The target was peptide chain release factor 2 from Eubacteriales.

Target sequence: MSSNENIKELLKTMLSIKKEMEILENSIKGATKLDDLDYVETDFEDLKDQILILEEELEELSETTEEEFKALKIYQEPISCDTYGLGPWQ

Starting minibinder sequence: RLRILRMIRDLIREVRANRRLRGKIIRIFRRLIRVGNEPRDSPDKGRRVARTFRRLLRETAKLRRMMSKLERMLDNALAENEAAN

A model of the two together, with the target as the first chain:
Amino acid sequence: MSSNENIKELLKTMLSIKKEMEILENSIKGATKLDDLDYVETDFEDLKDQILILEEELEELSETTEEEFKALKIYQEPISCDTYGLGPWQ
Amino acid sequence: RLRILRMIRDLIREVRANRRLRGKIIRIFRRLIRVGNEPRDSPDKGRRVARTFRRLLRETAKLRRMMSKLERMLDNALAENEAAN
Repeated sequence: MSSNENIKELLKTMLSIKKEMEILENSIKGATKLDDLDYVETDFEDLKDQILILEEELEELSETTEEEFKALKIYQEPISCDTYGLGPWQ
Repeated sequence: RLRILRMIRDLIREVRANRRLRGKIIRIFRRLIRVGNEPRDSPDKGRRVARTFRRLLRETAKLRRMMSKLERMLDNALAENEAAN
């Protein structure tokens, strides 16, 4: 997966969360009695799972980006076999 | 490239703040239910219900605004990553 594809997937997750939040906020605004709010706790708990998925995906992206950066840095440093005449593994 | 890593770190920090606010909202909602279920002659029940309900609305709107901020941050990260390629 490219970094662009990962960010676009994160945007899809974020937009889903945003839509659910807008619906929930509007429903709370329209409430006239406590019985109108019986779904609120469940809906906020459902948002918890989506927010955790977003956080996990961001952490994975951070790790992948760091690994790519380290790999480029290693590739660009001259692993000089000349300096490694002492040992090819170092 | 360091800009993209910094942007991702900022996103993670913002998502964690979002998660903490959601927890606060659940606690406010649970308080609203407790106060609303008090006996009718409880002292200042009407005022305490109204205050707690307004607080619930205020913090829910704050969470929505944080979601909009997260969306803008993700859009910026996508634009930055596309420009780097």

All structures and binding effects below were computed, not measured.

Round 1 introduced R16E, which was predicted to leave binding about the same. In the binder's first helix, Arg16 had formed salt bridges with target Glu55 and Glu59, whereas Glu16 found no lasting partner. Those bridges appeared dispensable, and the starting design was retained.

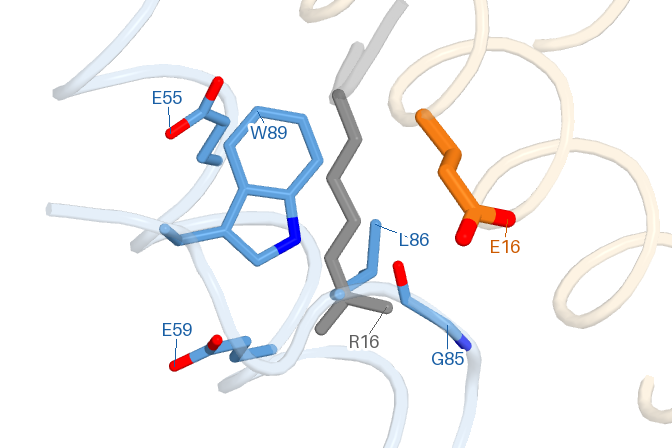
R16E near target Glu55 and Glu59, with the old side chain gray, the new one orange and target residues blue. Dashes in these pictures mark polar contacts in a single prediction; only those that persist from model to model count as bonds in the text.

In round 2, L32N was detrimental to predicted binding. Binder Leu32, late in the first helix, had rested against target Leu34. The variant could not be placed reliably, but a polar amide was plausibly a poor partner for that leucine.

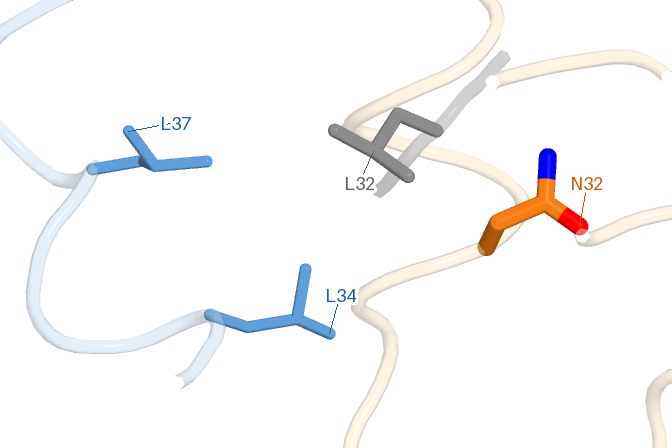
L32N laid onto the earlier pose, beside target Leu34 and Leu37.

The swap in round 3 was L74V, and the modeled hold was looser. From the second helix, binder Leu74 had reached target Leu10, Leu11 and Met14. No dependable pose emerged, so valine's shorter reach and lower helix propensity remained only possible explanations.

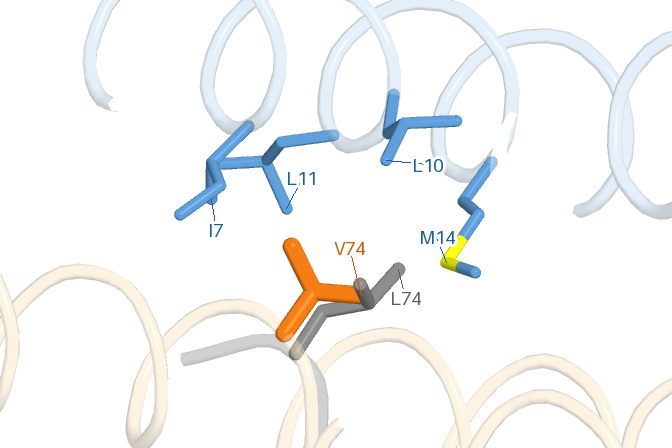
L74V with target Ile7, Leu10, Leu11 and Met14.

The L78E variant of round 4 was dropped, with far worse predicted binding. Binder Leu78 had lain against target Asn4, Ile7 and Lys8. The new pose was uncertain, though a charge probably suited this partly nonpolar patch badly.

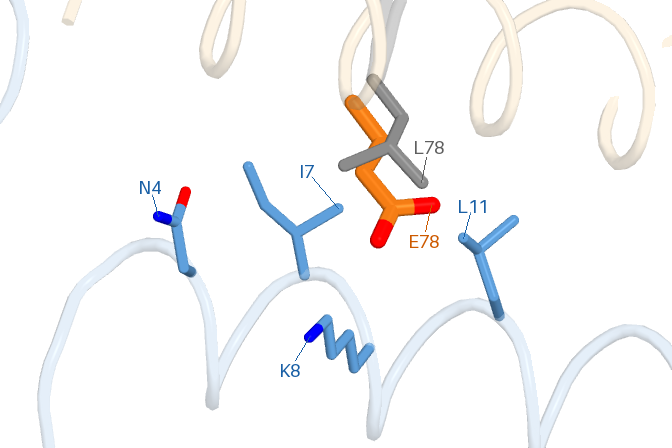
L78E with target Asn4, Ile7, Lys8 and Leu11.

Introducing R1S/L70D in round 5 raised predicted binding. At the binder's N-terminus, Arg1 had made no stable contact, and Ser1 only grazed target Thr65. In the second helix, Asp70 sat against target Met14 just as Leu70 had. Elsewhere, binder Thr60 gained target Phe44. These contacts did not clearly explain the gain, and neither swap could be credited alone. Both were carried forward in the best design so far.

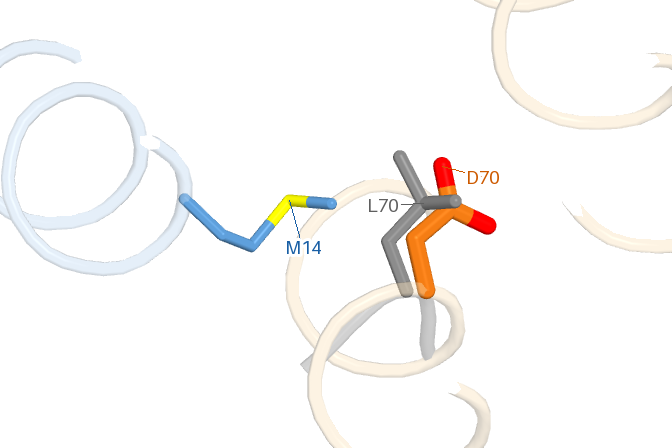
L70D beside target Met14.

In round 6, R9W/V15R was detrimental to computed binding. In the first helix, Trp9 gave up Arg9's salt bridge to target Glu66. Binder Val15 had touched target Leu54, Glu55 and Leu58; Arg15 bridged to Glu55 but left both leucines. Losing that nonpolar contact may have mattered, although the swaps were not separated.

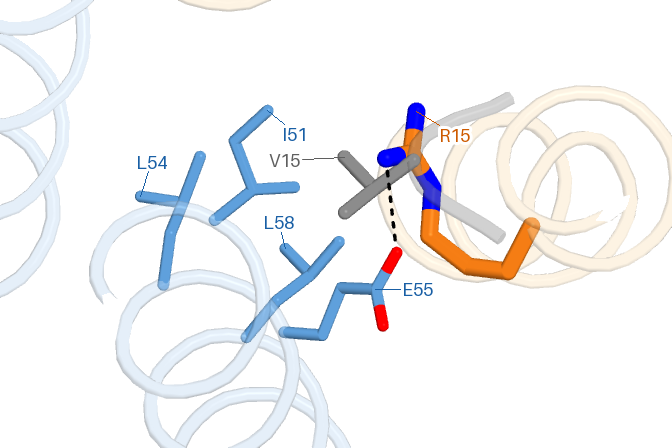
V15R with target Ile51, Leu54, Glu55 and Leu58.

Round 7 tried L78D, and the predicted hold loosened. Binder Asp78 kept target Ile7 and formed a salt bridge with Lys8, but lacked leucine's contacts with Asn4 and Leu11. Together with L78E, this suggested that an acid could not replace nonpolar bulk here, even beside a lysine.

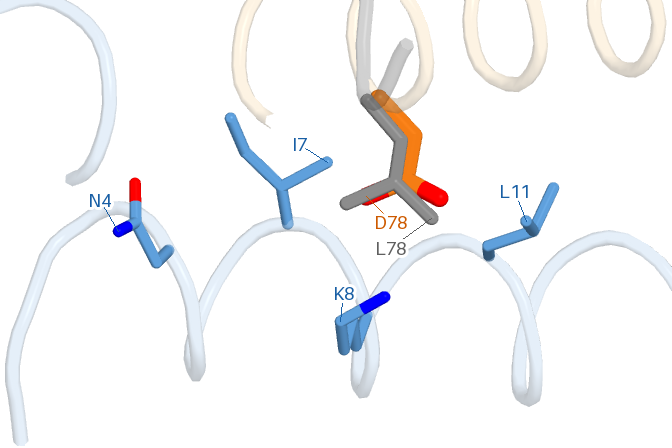
L78D with target Asn4, Ile7, Lys8 and Leu11.

The N81A variant of round 8 brought no real gain or loss in predicted binding and was set aside. Near the binder's C-terminus, Asn81 had hydrogen-bonded to target Asn4 and leaned on Ile7. Alanine only brushed them, so the hydrogen bond seemed to add little.

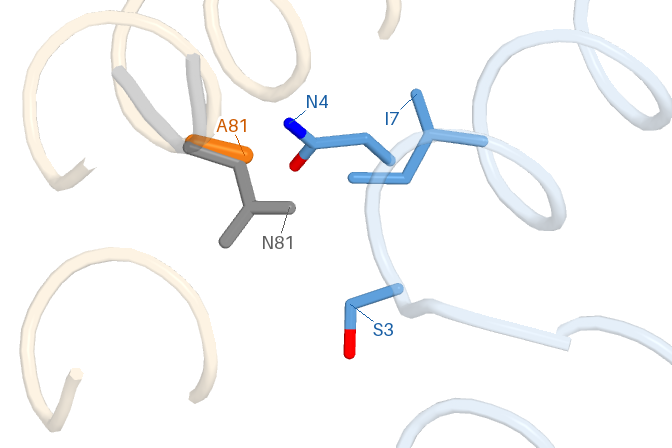
N81A with target Ser3, Asn4 and Ile7.

Introducing L63A in round 9 left modeled binding intact. In the binder's second helix, Leu63 had pressed against target Met21, which alanine scarcely reached. That contact looked nonessential, but with no improvement, leucine stayed.

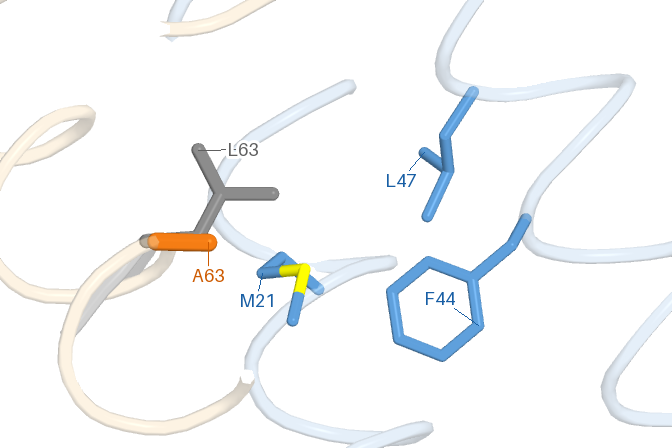
L63A with target Met21, Phe44 and Leu47.

In round 10, L32P was harmful to predicted binding. Binder Pro32 lost target Leu34 and only skimmed Leu37. The pose also shifted, moving binder Leu5 onto target Glu68, Phe69 and Leu72. Proline may have distorted the helix, and both swaps at position 32 pointed to a preference for leucine.

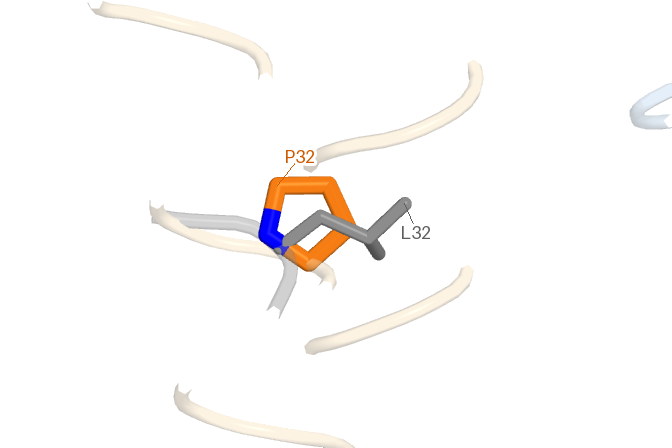
L32P with the old binder laid onto the new pose and no target residue near enough to draw.

The swap in round 11 was L5R, and the computed hold was far looser. Early in the first helix, binder Leu5 had nestled against target Ser62, Thr65 and Glu66. Arginine might have been expected to pair with that glutamate, but no trustworthy pose emerged. Loss of leucine's compact fit was one possible cause.

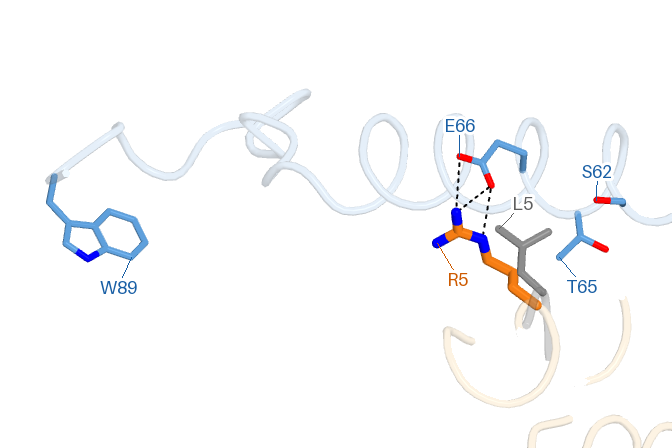
L5R with target Ser62, Thr65, Glu66 and Trp89.

The F29Y variant of round 12 was a keeper, predicted to bind better. In the first helix, binder Phe29 had contacted target Val40 and Glu41. Tyr29 kept both, added contact with target Leu37 and hydrogen-bonded to its backbone. The hydroxyl probably supplied an anchor without sacrificing the ring's packing. F29Y joined R1S/L70D in the best design so far.

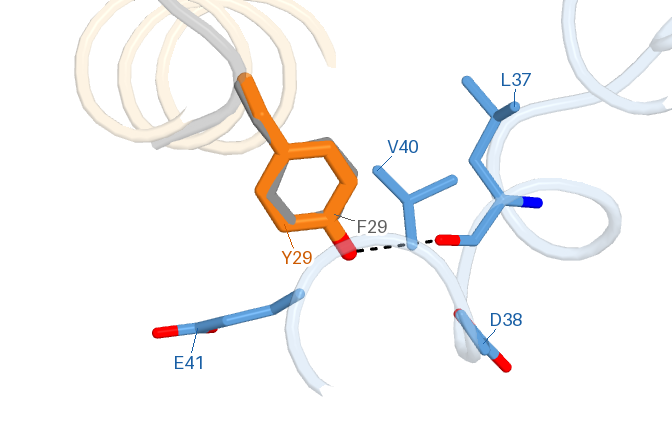
F29Y with target Leu37, Asp38, Val40 and Glu41.

Introducing R9E in round 13 left predicted binding essentially unchanged, and the swap was not kept. Binder Glu9 lost the salt bridge to target Glu66 and made only glancing contact with Ser62. As at position 16, charge reversal was tolerated, perhaps because water competes well for such ion pairs.

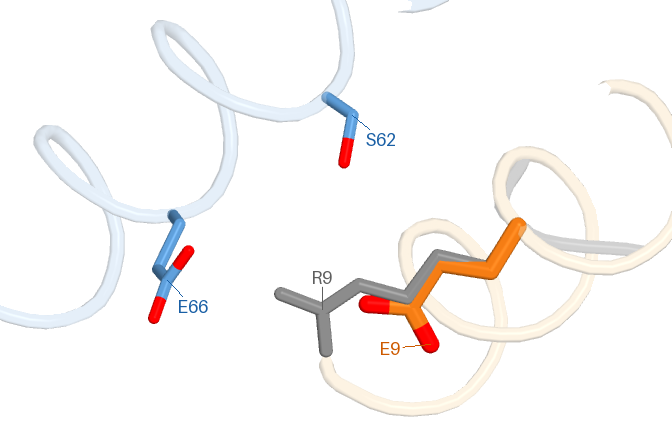
R9E with target Ser62 and Glu66.

In round 14, I8N was severely detrimental to modeled binding. In the first helix, binder Ile8 had met target Leu58, Leu61 and Ser62. Asn8 retained the latter two but lost Leu58. Holding a polar amide against a leucine-rich surface was the likely cost.

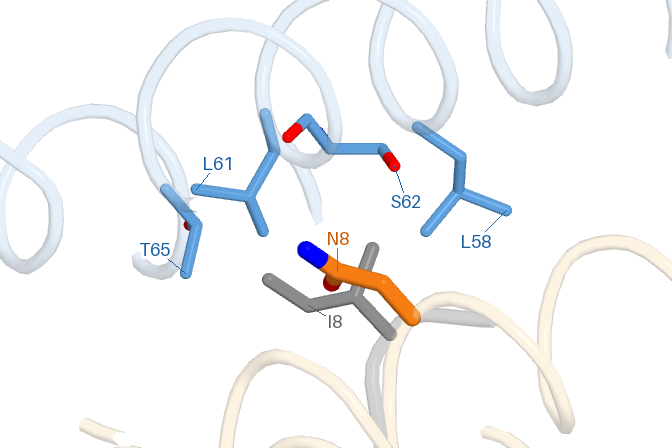
I8N with target Leu58, Leu61, Ser62 and Thr65.

Round 15 tried R22W, and the predicted hold was looser. Binder Arg22, midway along the first helix, had lain against target Phe44, Leu47 and Lys48. It had also hydrogen-bonded to the Phe44 backbone and paired with Glu45, while sitting near the like charge of Lys48. Trp22 lost the polar interactions and added target Met21 and Ile51, while binder Val15 lost target Leu54. The large ring may have disturbed the neighboring fit.

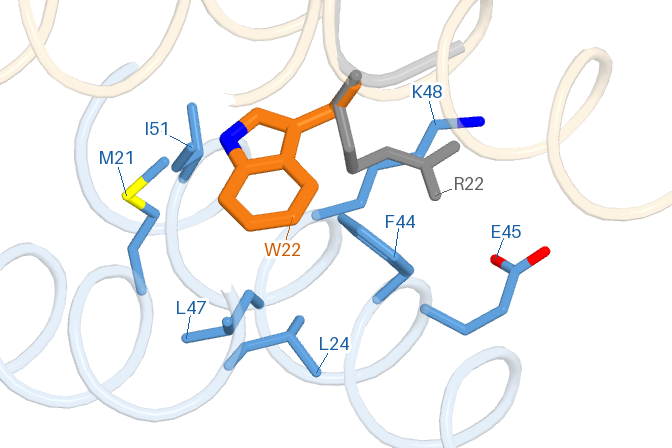
R22W with target Met21, Phe44, Leu47, Lys48 and Ile51.

The R22V variant of round 16 was kept, with far better predicted binding. Binder Val22 touched target Phe44 and Lys48 without arginine's polar bonds or its charge repulsion. Nearby, binder Arg19, Ile26 and Arg30 gained packing with target Lys48, Glu45 and Glu41, respectively. Tryptophan had removed the charge too, so valine's small size probably mattered, letting the helix settle. This became the best design so far.

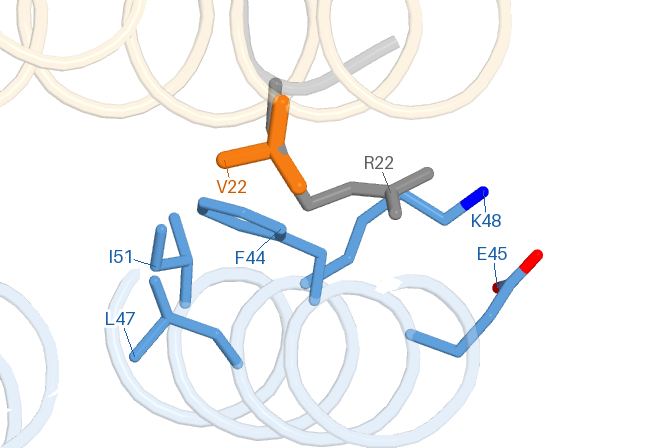
R22V with target Phe44, Glu45, Leu47, Lys48 and Ile51.

Introducing I12K/N81Y in round 17 lowered predicted binding. Binder Ile12 had rested on target Leu58 and Glu59; Lys12 kept Leu58, reached Ser62 and formed a salt bridge with Glu59. Binder Tyr81 traded hydrogen bonds to target Ser3 and Asn4 for packing there and a hydrogen bond to Glu68. Binder Arg9 and Arg16 each lost a salt bridge. Either a charge beside target Leu58 or the bulkier ring could have been responsible.

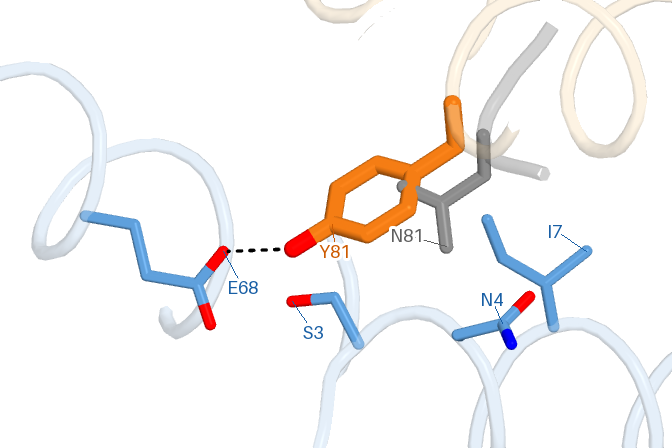
N81Y with target Ser3, Asn4, Ile7 and Glu68.

In round 18, L63A, now on the design carrying Tyr29 and Val22, was neutral for computed binding. Binder Ala63 again gave up most of leucine's contact with target Met21 at no evident cost, and the swap was not adopted.

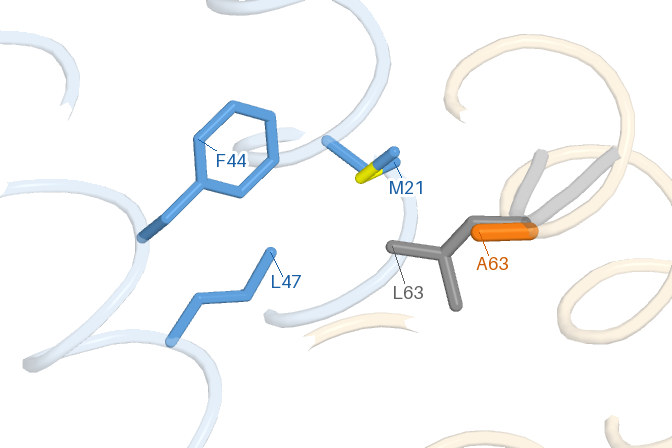
L63A beside target Met21, Phe44 and Leu47.

The best design overall carried R1S/R22V/F29Y/L70D. Its interface was modeled with confidence, and it was predicted to bind far better than the start.

Final sequence: SLRILRMIRDLIREVRANRRLVGKIIRIYRRLIRVGNEPRDSPDKGRRVARTFRRLLRETAKLRRMMSKDERMLDNALAENEAAN

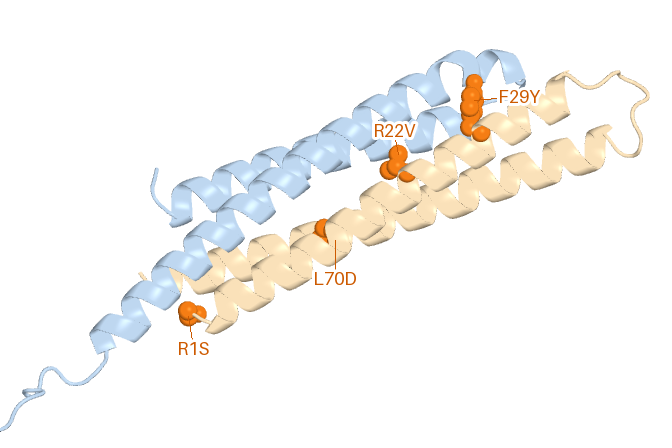
The final complex, with the target pale blue, the binder pale orange and side chains that differ from the start as orange spheres.

For this target, the predictions favored nonpolar side chains spread along both binder helices. On the first, these were Leu5 against target Ser62, Thr65 and Glu66, Ile8 against target Leu61, and Leu32 against target Leu34. Binder Ile12 and Val15, by target Leu58, may belong with them, but were changed only in paired swaps. On the second helix, Leu74 and Leu78 covered the patch around target Ile7 and Leu11. Binder position 22 did best with a small nonpolar residue facing target Phe44 and Lys48, and position 29 with an aromatic ring able to hydrogen-bond to the backbone of target Leu37. Binder Ser1 and Asp70 were favored as a pair, for unclear reasons.

The predictions argued against charge at binder positions 5 and 78, a polar amide at 8 or 32, proline at 32, a shorter side chain at 74 and bulk at 22. They were largely indifferent to the salt bridges from positions 9 and 16, the hydrogen bond from 81 and the leucine at 63. Overall, they favored preserving well-fitted nonpolar contacts over trading them for new salt bridges.